# A nanobody interface with a moss PC4 domain

The starting design is a nanobody for which modelling finds no well-defined way to sit on its target, a Bryopsida protein containing a transcriptional coactivator p15 (PC4) C-terminal domain. All structures and outcomes here are computed from predicted interfaces, not measured.

Target sequence: MPKRKGNATNHSDEDEEGTNHNQKTISGDGDSVVAVELSRNRKVVVKKFKGKVFVDIREFFNKEGNELPGKKGISLPLDQWKMFQSHFTGIQELIQSLN

Starting nanobody: QVQLVESGGGLVQAGGSLRLSCAASGFTSDNLYVYWYRQAPGKEREWVAAINIRSGSTRYADSVKGRFTISRDNAKNTVYLQMNSLKPEDTAVYYCNVIEFVGPTDYEEYWGQGTQVTVSA

Backbone model:
């Protein structure tokens, strides 16, 4: 069996201006929460639109303290996120086999 | 068809007050960020204030904190900029700018035509 490494994922979000909290940045009125900062401008954001939840992995840019989605990325509806989640171990094994 | 109309500009003496309005129509969503920008002759456009329409959260540029207040009247689809203690350096054309989220990763951006504010010494 391929070797698998489980890493604890800690996320750390920048505070929103004028608030005293360690919450993820909320960009669209509380319908959007930054879950992971992958790099300076690439993030995993959990968002709600018209009652549906999406996981968005994307480049973002800043407009006066508000983060806006860039054109590079993918937004996964919840069923596709669950599909990804159910295959995470297999993806990790493939990563190990190609290193 | 989305339209943004700024109003309330004019001439005022230093120390005076004005209230600008940004009247919005044609939006299909209340998931909006509304910004005020200003541009003085020969200068780059600069951000002044922002409001999240749904949450009511506000932000201000340092140069206007304590003097300007952005607010909303959702029943009238109007955002206001109350400008107090005006200074000659506040002289500019003021623009309303709106980001409307129209999909999970999609937004549209709109600009108004601007309203002139002139503050005399």
């Amino acid at each position: 069996m391929p070797k698998r490494k489980g890493n604890a994922t800690n996320h750390s979000d920048e505070d929103e201006e004028g608030t005293n909290h360690n919450q993820k940045t909320i960009s669209g009125d509380g319908d959007s929460v930054v879950a992971v900062e992958l790099s300076r401008n690439r993030k995993v954001v959990v968002k709600k639109f018209k009652g549906k939840v999406f996981v968005d992995i994307r480049e973002f840019f800043n407009k006066e303290g508000n983060e806006l989605p860039g054109k590079k990325g993918i937004s996964l509806p919840l069923d596709q996120w669950k599909m990804f989640q159910s295959h995470f171990t297999g993806i990790q094994e493939l990563i190990q086999s190609l290193n | 068809q989305v339209q943004l109309v700024e109003s309330g500009g004019g001439l005022v003496q230093a120390g005076g007050s004005l209230r600008l309005s940004c009247a919005a129509s044609g939006f299909t969503s209340d998931n909006l960020y509304v910004y005020w920008y200003r541009q003085a002759p020969g200068k780059e456009r600069e951000w002044v204030a922002a409001i999240n329409i749904r949450s009511g959260s506000t932000r201000y540029a340092d140069s206007v904190k304590g003097r300007f207040t952005i607010s909303r009247d959702n029943a009238k689809n109007t955002v206001y900029l109350q400008m107090n203690s005006l200074k000659p350096e506040d002289t500019a054309v003021y623009y309303c700018n709106v980001i409307e989220f129209v999909g999970p990763t999609d937004y549209e951006e709109y600009w108004g035509q601007g309203t002139q504010v002139t503050v005399s010494a």

Numbering is sequential along each chain, not an antibody scheme. Residues are the binder's unless labelled as the target's. Each mutant is built on and compared with the incumbent, the best design so far.

## CDR1 and the CDR3 tip

Pairing Y33→S in CDR1 with T105→I in CDR3 gives a predicted loss. Neither this mutant nor the starting design docks convincingly, so contacts offer no explanation.

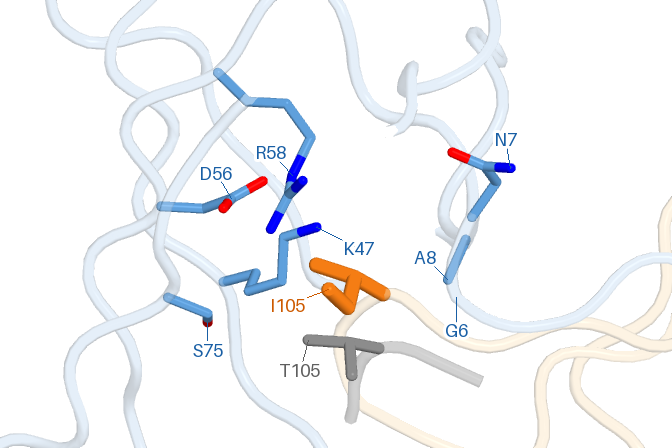
T105→I near target K47, D56 and R58, overlaid on the mutant's pose, with old side chains gray, new ones orange and target residues blue. Each close-up shows one of several predicted models, with close polar atoms joined by dashes; the text goes by what most predictions agree on, which may be fewer bonds.

Y33→S alone is also a predicted loss. Placement stays uncertain, so trimming this tyrosine to serine is not enough to settle the binder.

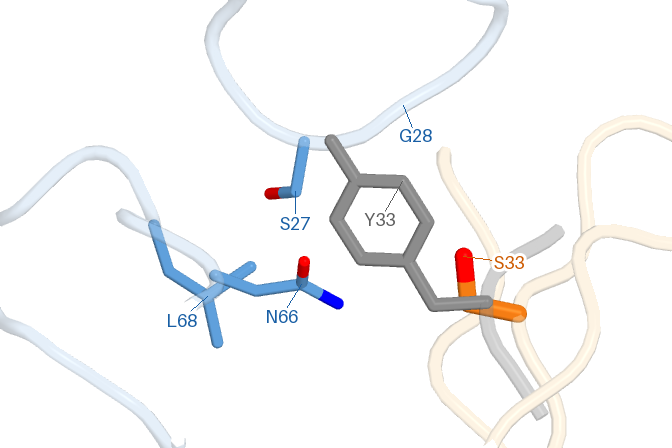
Y33→S near target S27, G28, N66 and L68.

Y33→L with T105→S brings a large predicted gain and becomes the incumbent. A defined pose emerges: L33 rests against target N66, while S105 hydrogen-bonds to target D56 and R58. A small hydroxyl group, able to donate and accept, plausibly suits these oppositely charged strand residues, though the credit cannot be split between the replacements.

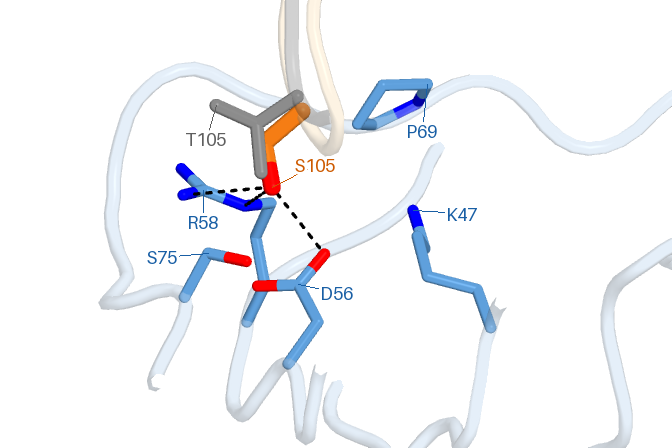
T105→S near target K47, D56 and R58.

Combining Y35→H in CDR1 with S105→Y produces a large predicted loss, and the pose becomes unreliable. Y35 had lain against target K63 and E64, hydrogen-bonding to the K63 backbone and to N66. Histidine may fall short of these partners, or tyrosine may crowd the serine's site.

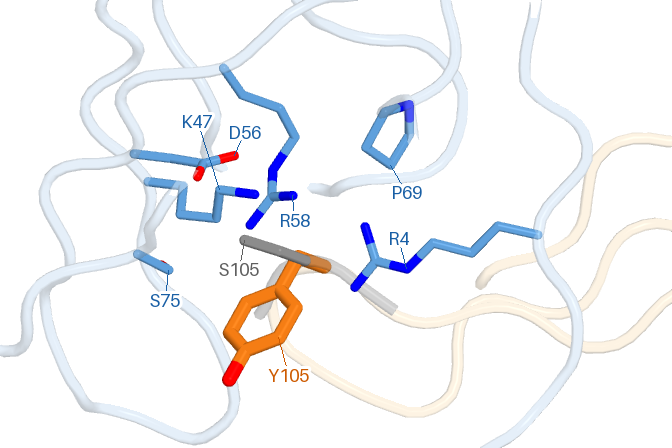
S105→Y near target K47, D56 and R58.

## The CDR1 strand and the base of CDR3

A large predicted loss follows L33→R, I53→V (CDR2) and I99→V (CDR3), again without a trustworthy pose. I53 had no lasting contact, but L33 touched target N66, and I99 target K63 and L68. Adding charge and removing nonpolar surface could each weaken this packing.

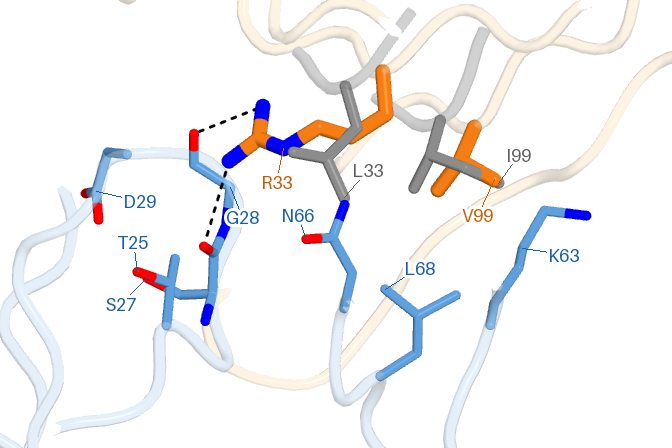
L33→R and I99→V near target K63, N66 and L68.

Y35→Q with F101→L in CDR3 likewise yields a large predicted loss and uncertain docking. F101 had leaned on target L68. Glutamine can still hydrogen-bond and leucine is still hydrophobic, so the missing ingredient may be the breadth of either aromatic ring.

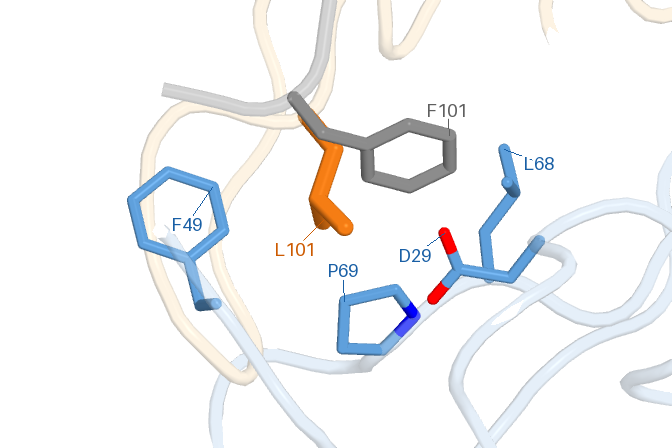
F101→L near target L68 and P69, overlaid on the incumbent's pose.

For N31→S and L33→H in CDR1 with E109→Q in CDR3, the result is a predicted loss. Position 31 remains marginal, but the binder moves: H33 meets target D29 rather than N66, and Y35 leaves target K63 and E64. The salt bridge from E109 to target K63 becomes a neutral hydrogen bond, probably a weaker anchor.

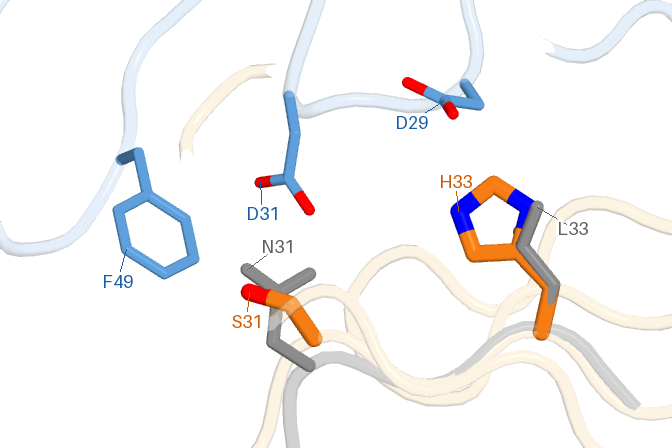
L33→H and N31→S near target D29, D31 and F49, overlaid on the mutant's pose.

The mutant carrying L33→I, Y35→F and N97→F (CDR3) suffers a large predicted loss and has no reliable placement. Y35 and N97 both hydrogen-bonded to target K63, which phenylalanine side chains cannot do. Removing these polar partners is a likely cause, although isoleucine's branching may also matter.

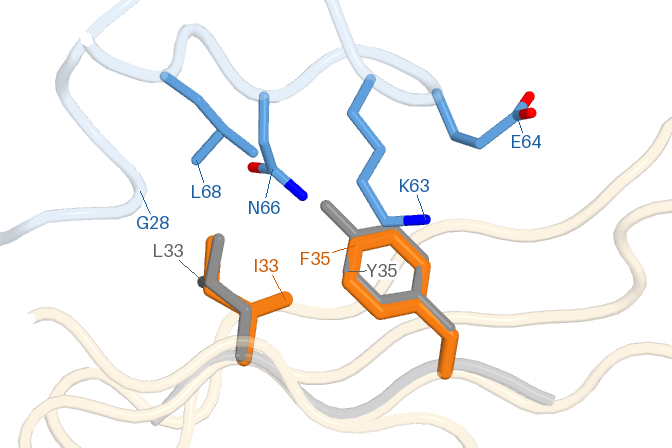
Y35→F and L33→I near target K63, E64 and N66, overlaid on the incumbent's pose.

## The CDR1 loop and the length of CDR3

Together, N31→Y and L32→R in CDR1 and D106→R in CDR3 give a predicted gain and form the next incumbent. Where N31 only grazed the target, Y31 lies against target F49 and K50 and hydrogen-bonds to the K50 backbone. CDR2 also engages, with N52 bonding to the target S27 backbone and R54 pairing with target D29. Neither new arginine makes steady contact, so tyrosine is the likeliest, though unproven, contributor.

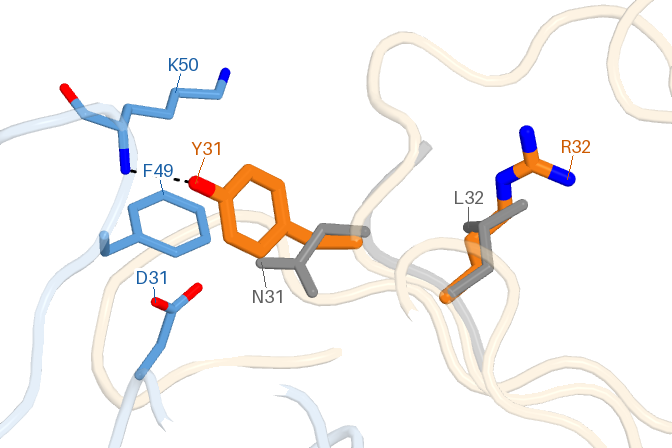
N31→Y and L32→R near target D31, F49 and K50, overlaid on the mutant's pose.

Within CDR3, N97→L, G103→N and P104→V amount to a predicted loss. V104 retains proline's contacts with target K47, F49 and F54, and position 103 still only brushes target F49. However, L97 cannot hydrogen-bond to target K63, and R54 loses its salt bridges as the pose moves. Replacing glycine and proline may also reshape the turn.

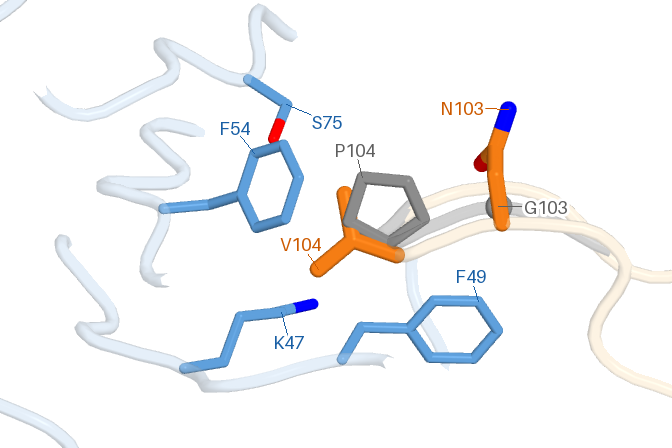
P104→V and G103→N near target K47, F49 and F54.

Y35→L with Y110→L in CDR3 leads to a predicted loss. L35 merely grazes target N66, and L110, previously out of contact, only skims the target's N-terminus. In the altered pose, framework Y37 also loses its hydrogen bond to target K63, suggesting that Y35 supports neighbouring contacts.

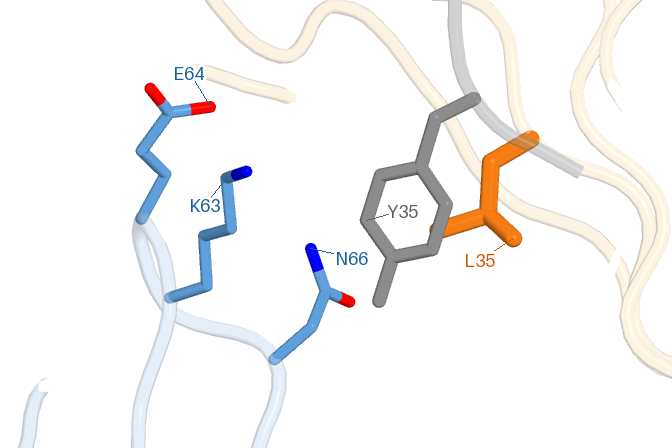
Y35→L near target K63, E64 and N66.

P104→Q and E109→N cause a large predicted loss. Q104 keeps target F54 but gives up target F49 and the backbone hydrogen bond to target K47, while N109 no longer engages target K63. Y31 also leaves target F49 and K50. Disturbing separate anchors together may explain the size of the effect.

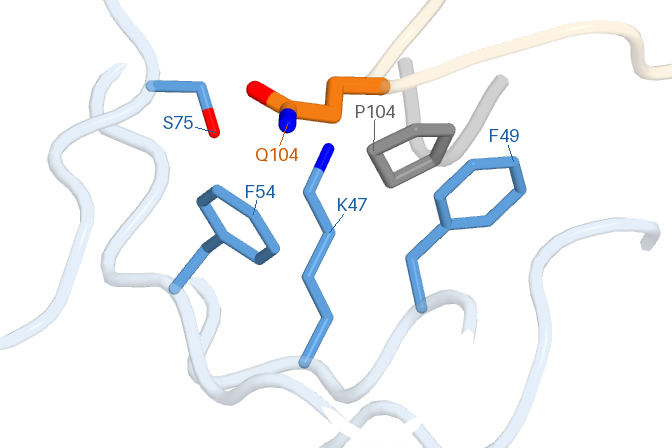
P104→Q near target K47, F49 and F54, overlaid on the mutant's pose.

With Y35→A and Y110→L, the outcome is a predicted loss. Neither new residue holds the target, and the shifted binder lacks the bond from Y37 to target K63. Alanine, like leucine, has neither ring nor hydroxyl, though the accompanying L110 prevents a clean attribution.

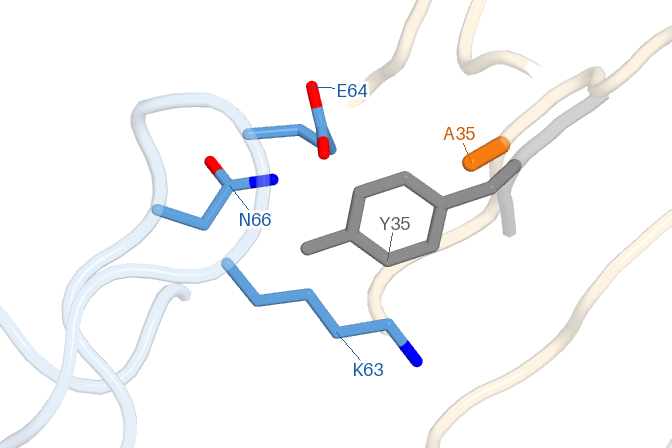
Y35→A near target K63, E64 and N66.

The CDR3 replacements N97→S, F101→L and Y107→F make for a predicted loss. F107 preserves the packing on target F61, L68 and P69, which apparently needs no hydroxyl. The likelier costs are S97, seemingly too short to reach target K63, and L101, which trades target L68 and P69 for F49 as the binder moves.

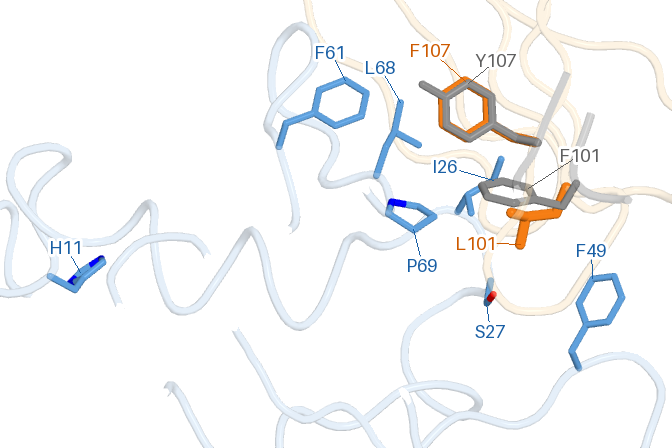
Y107→F and F101→L near target F49, F61, L68 and P69.

## CDR2 and its neighbouring loops

A predicted loss results from Y35→R, N52→T (CDR2) and F101→Y. Y101 takes over from position 52 in hydrogen-bonding to the target S27 backbone, while T52 touches target D29. R35 abandons target K63 and E64 and only skims N66 and L68; a positive charge near that lysine may be unwelcome.

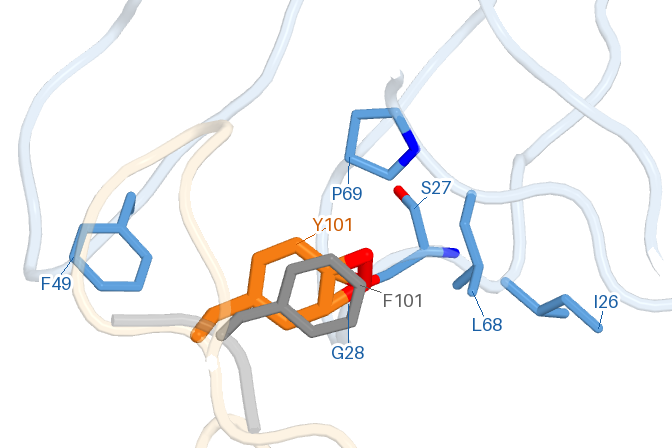
F101→Y near target S27, G28, F49 and P69.

Y31→L alongside F101→Y registers as a predicted loss. Y101 still covers target L68 and P69, but L31 loses hold of target F49 and K50, and the pose changes. R32 forms a salt bridge to target D29 as R54 loses its own. The missing Y31 contacts seem the main cost.

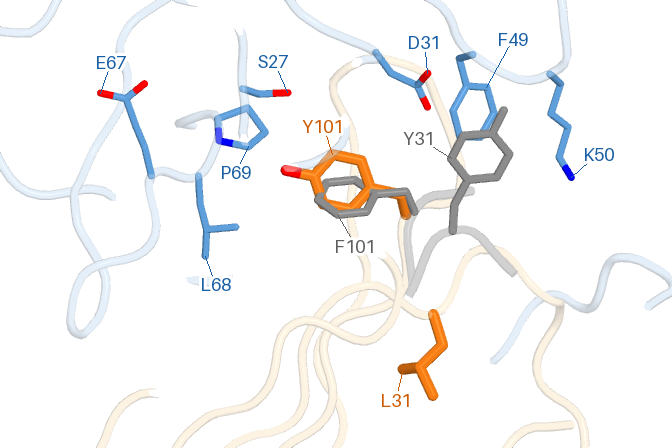
F101→Y and Y31→L near target F49, K50, L68 and P69.

S29→G (CDR1), N97→S and R106→Y incur a large predicted loss. S29 had only grazed target K50, and position 106 makes no steady contact either way. As the binder shifts, both position 97 and Y37 lose their bonds to target K63, and Y31 stops packing on target K50. Glycine may additionally loosen CDR1.

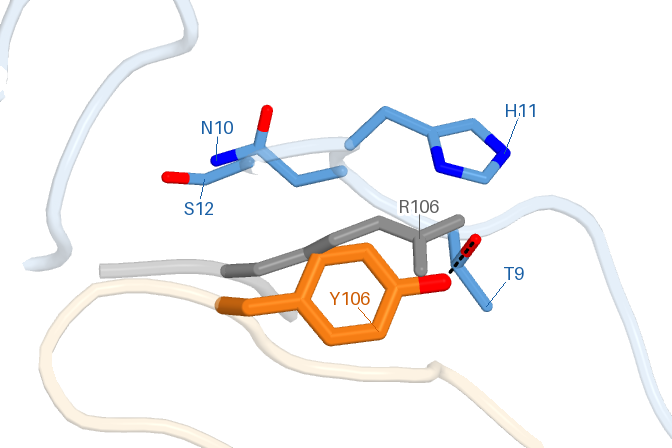
R106→Y near target T9, N10, H11 and S12.

On its own, I51→E in CDR2 delivers a predicted gain and becomes the incumbent. Neither side chain steadily touches the target, so the effect appears indirect. In the new pose, Y31 adds packing on target D29 and G30, and L33 on target G28, while R54 loses its salt bridge and F101 leaves target L68. The contacts do not show why glutamate prompts this.

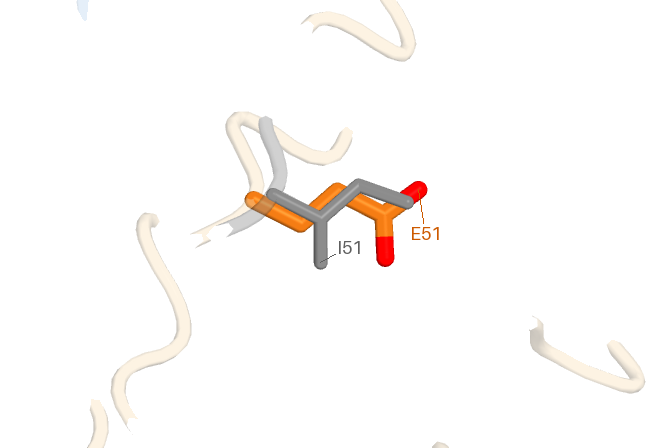
I51→E, with no target residue near enough to draw.

Y31→I, the reversal E51→I and V102→T (CDR3) bring a large predicted loss. Position 102 still only brushes target F49, but I31 makes none of tyrosine's contacts, and the shift pulls L33, N52 and S55 from target I26 and G28. Losing Y31 and undoing the previous gain probably both contribute.

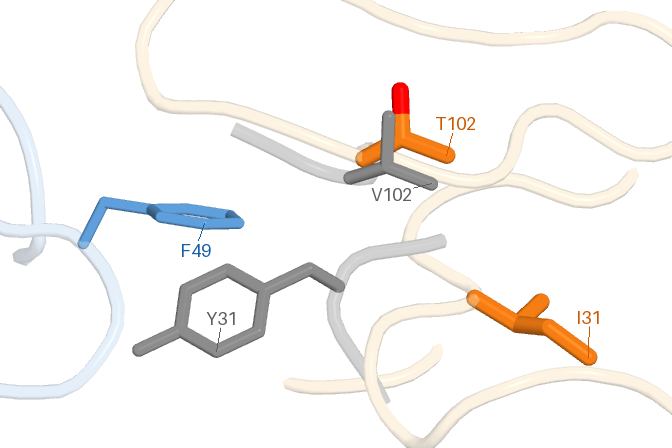
Y31→I and V102→T near target F49, overlaid on the mutant's pose.

## The assembled interface

The best design carries N31→Y, L32→R, Y33→L, I51→E, T105→S and D106→R. It represents a large predicted gain over the start, with an interface modelled at moderate confidence.

Final nanobody: QVQLVESGGGLVQAGGSLRLSCAASGFTSDYRLVYWYRQAPGKEREWVAAENIRSGSTRYADSVKGRFTISRDNAKNTVYLQMNSLKPEDTAVYYCNVIEFVGPSRYEEYWGQGTQVTVSA

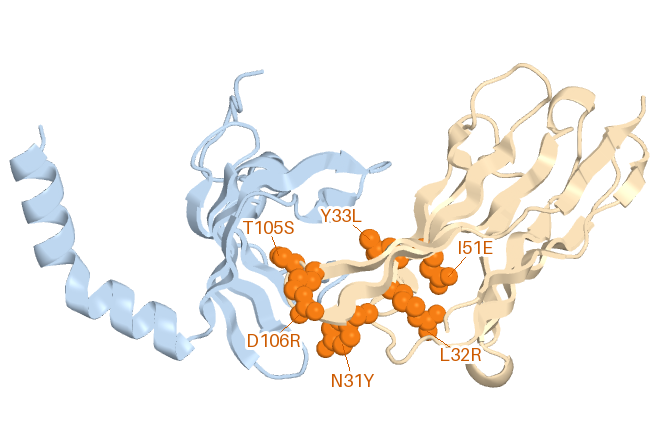
The final complex, target pale blue and binder pale orange, with side chains changed from the start as orange spheres.

The predictions favor surrounding target K63, E64 and N66 with polar partners: Y35, Y37, R59, N97 and the acidic E109, backed by nonpolar I99. On the neighbouring strands, they favor tyrosine at 31 against target F49 and K50, proline at 104 against target F49 and F54, and a small hydroxyl side chain at 105 for target K47, D56 and R58. Aromatic rings at 101 and 107 cover target P69, while L33 and N52 engage the target loop from I26 to G28, apparently helped from a distance by E51.

Changes to avoid include replacing Y35, putting aliphatic residues at 31, shortening N97 or making it nonpolar, and neutralising E109. The salt bridge from R54 to target D29 appears dispensable. Because most replacements were tested in groups, these preferences are inferences, firmest where predicted losses recur, as at positions 35 and 97.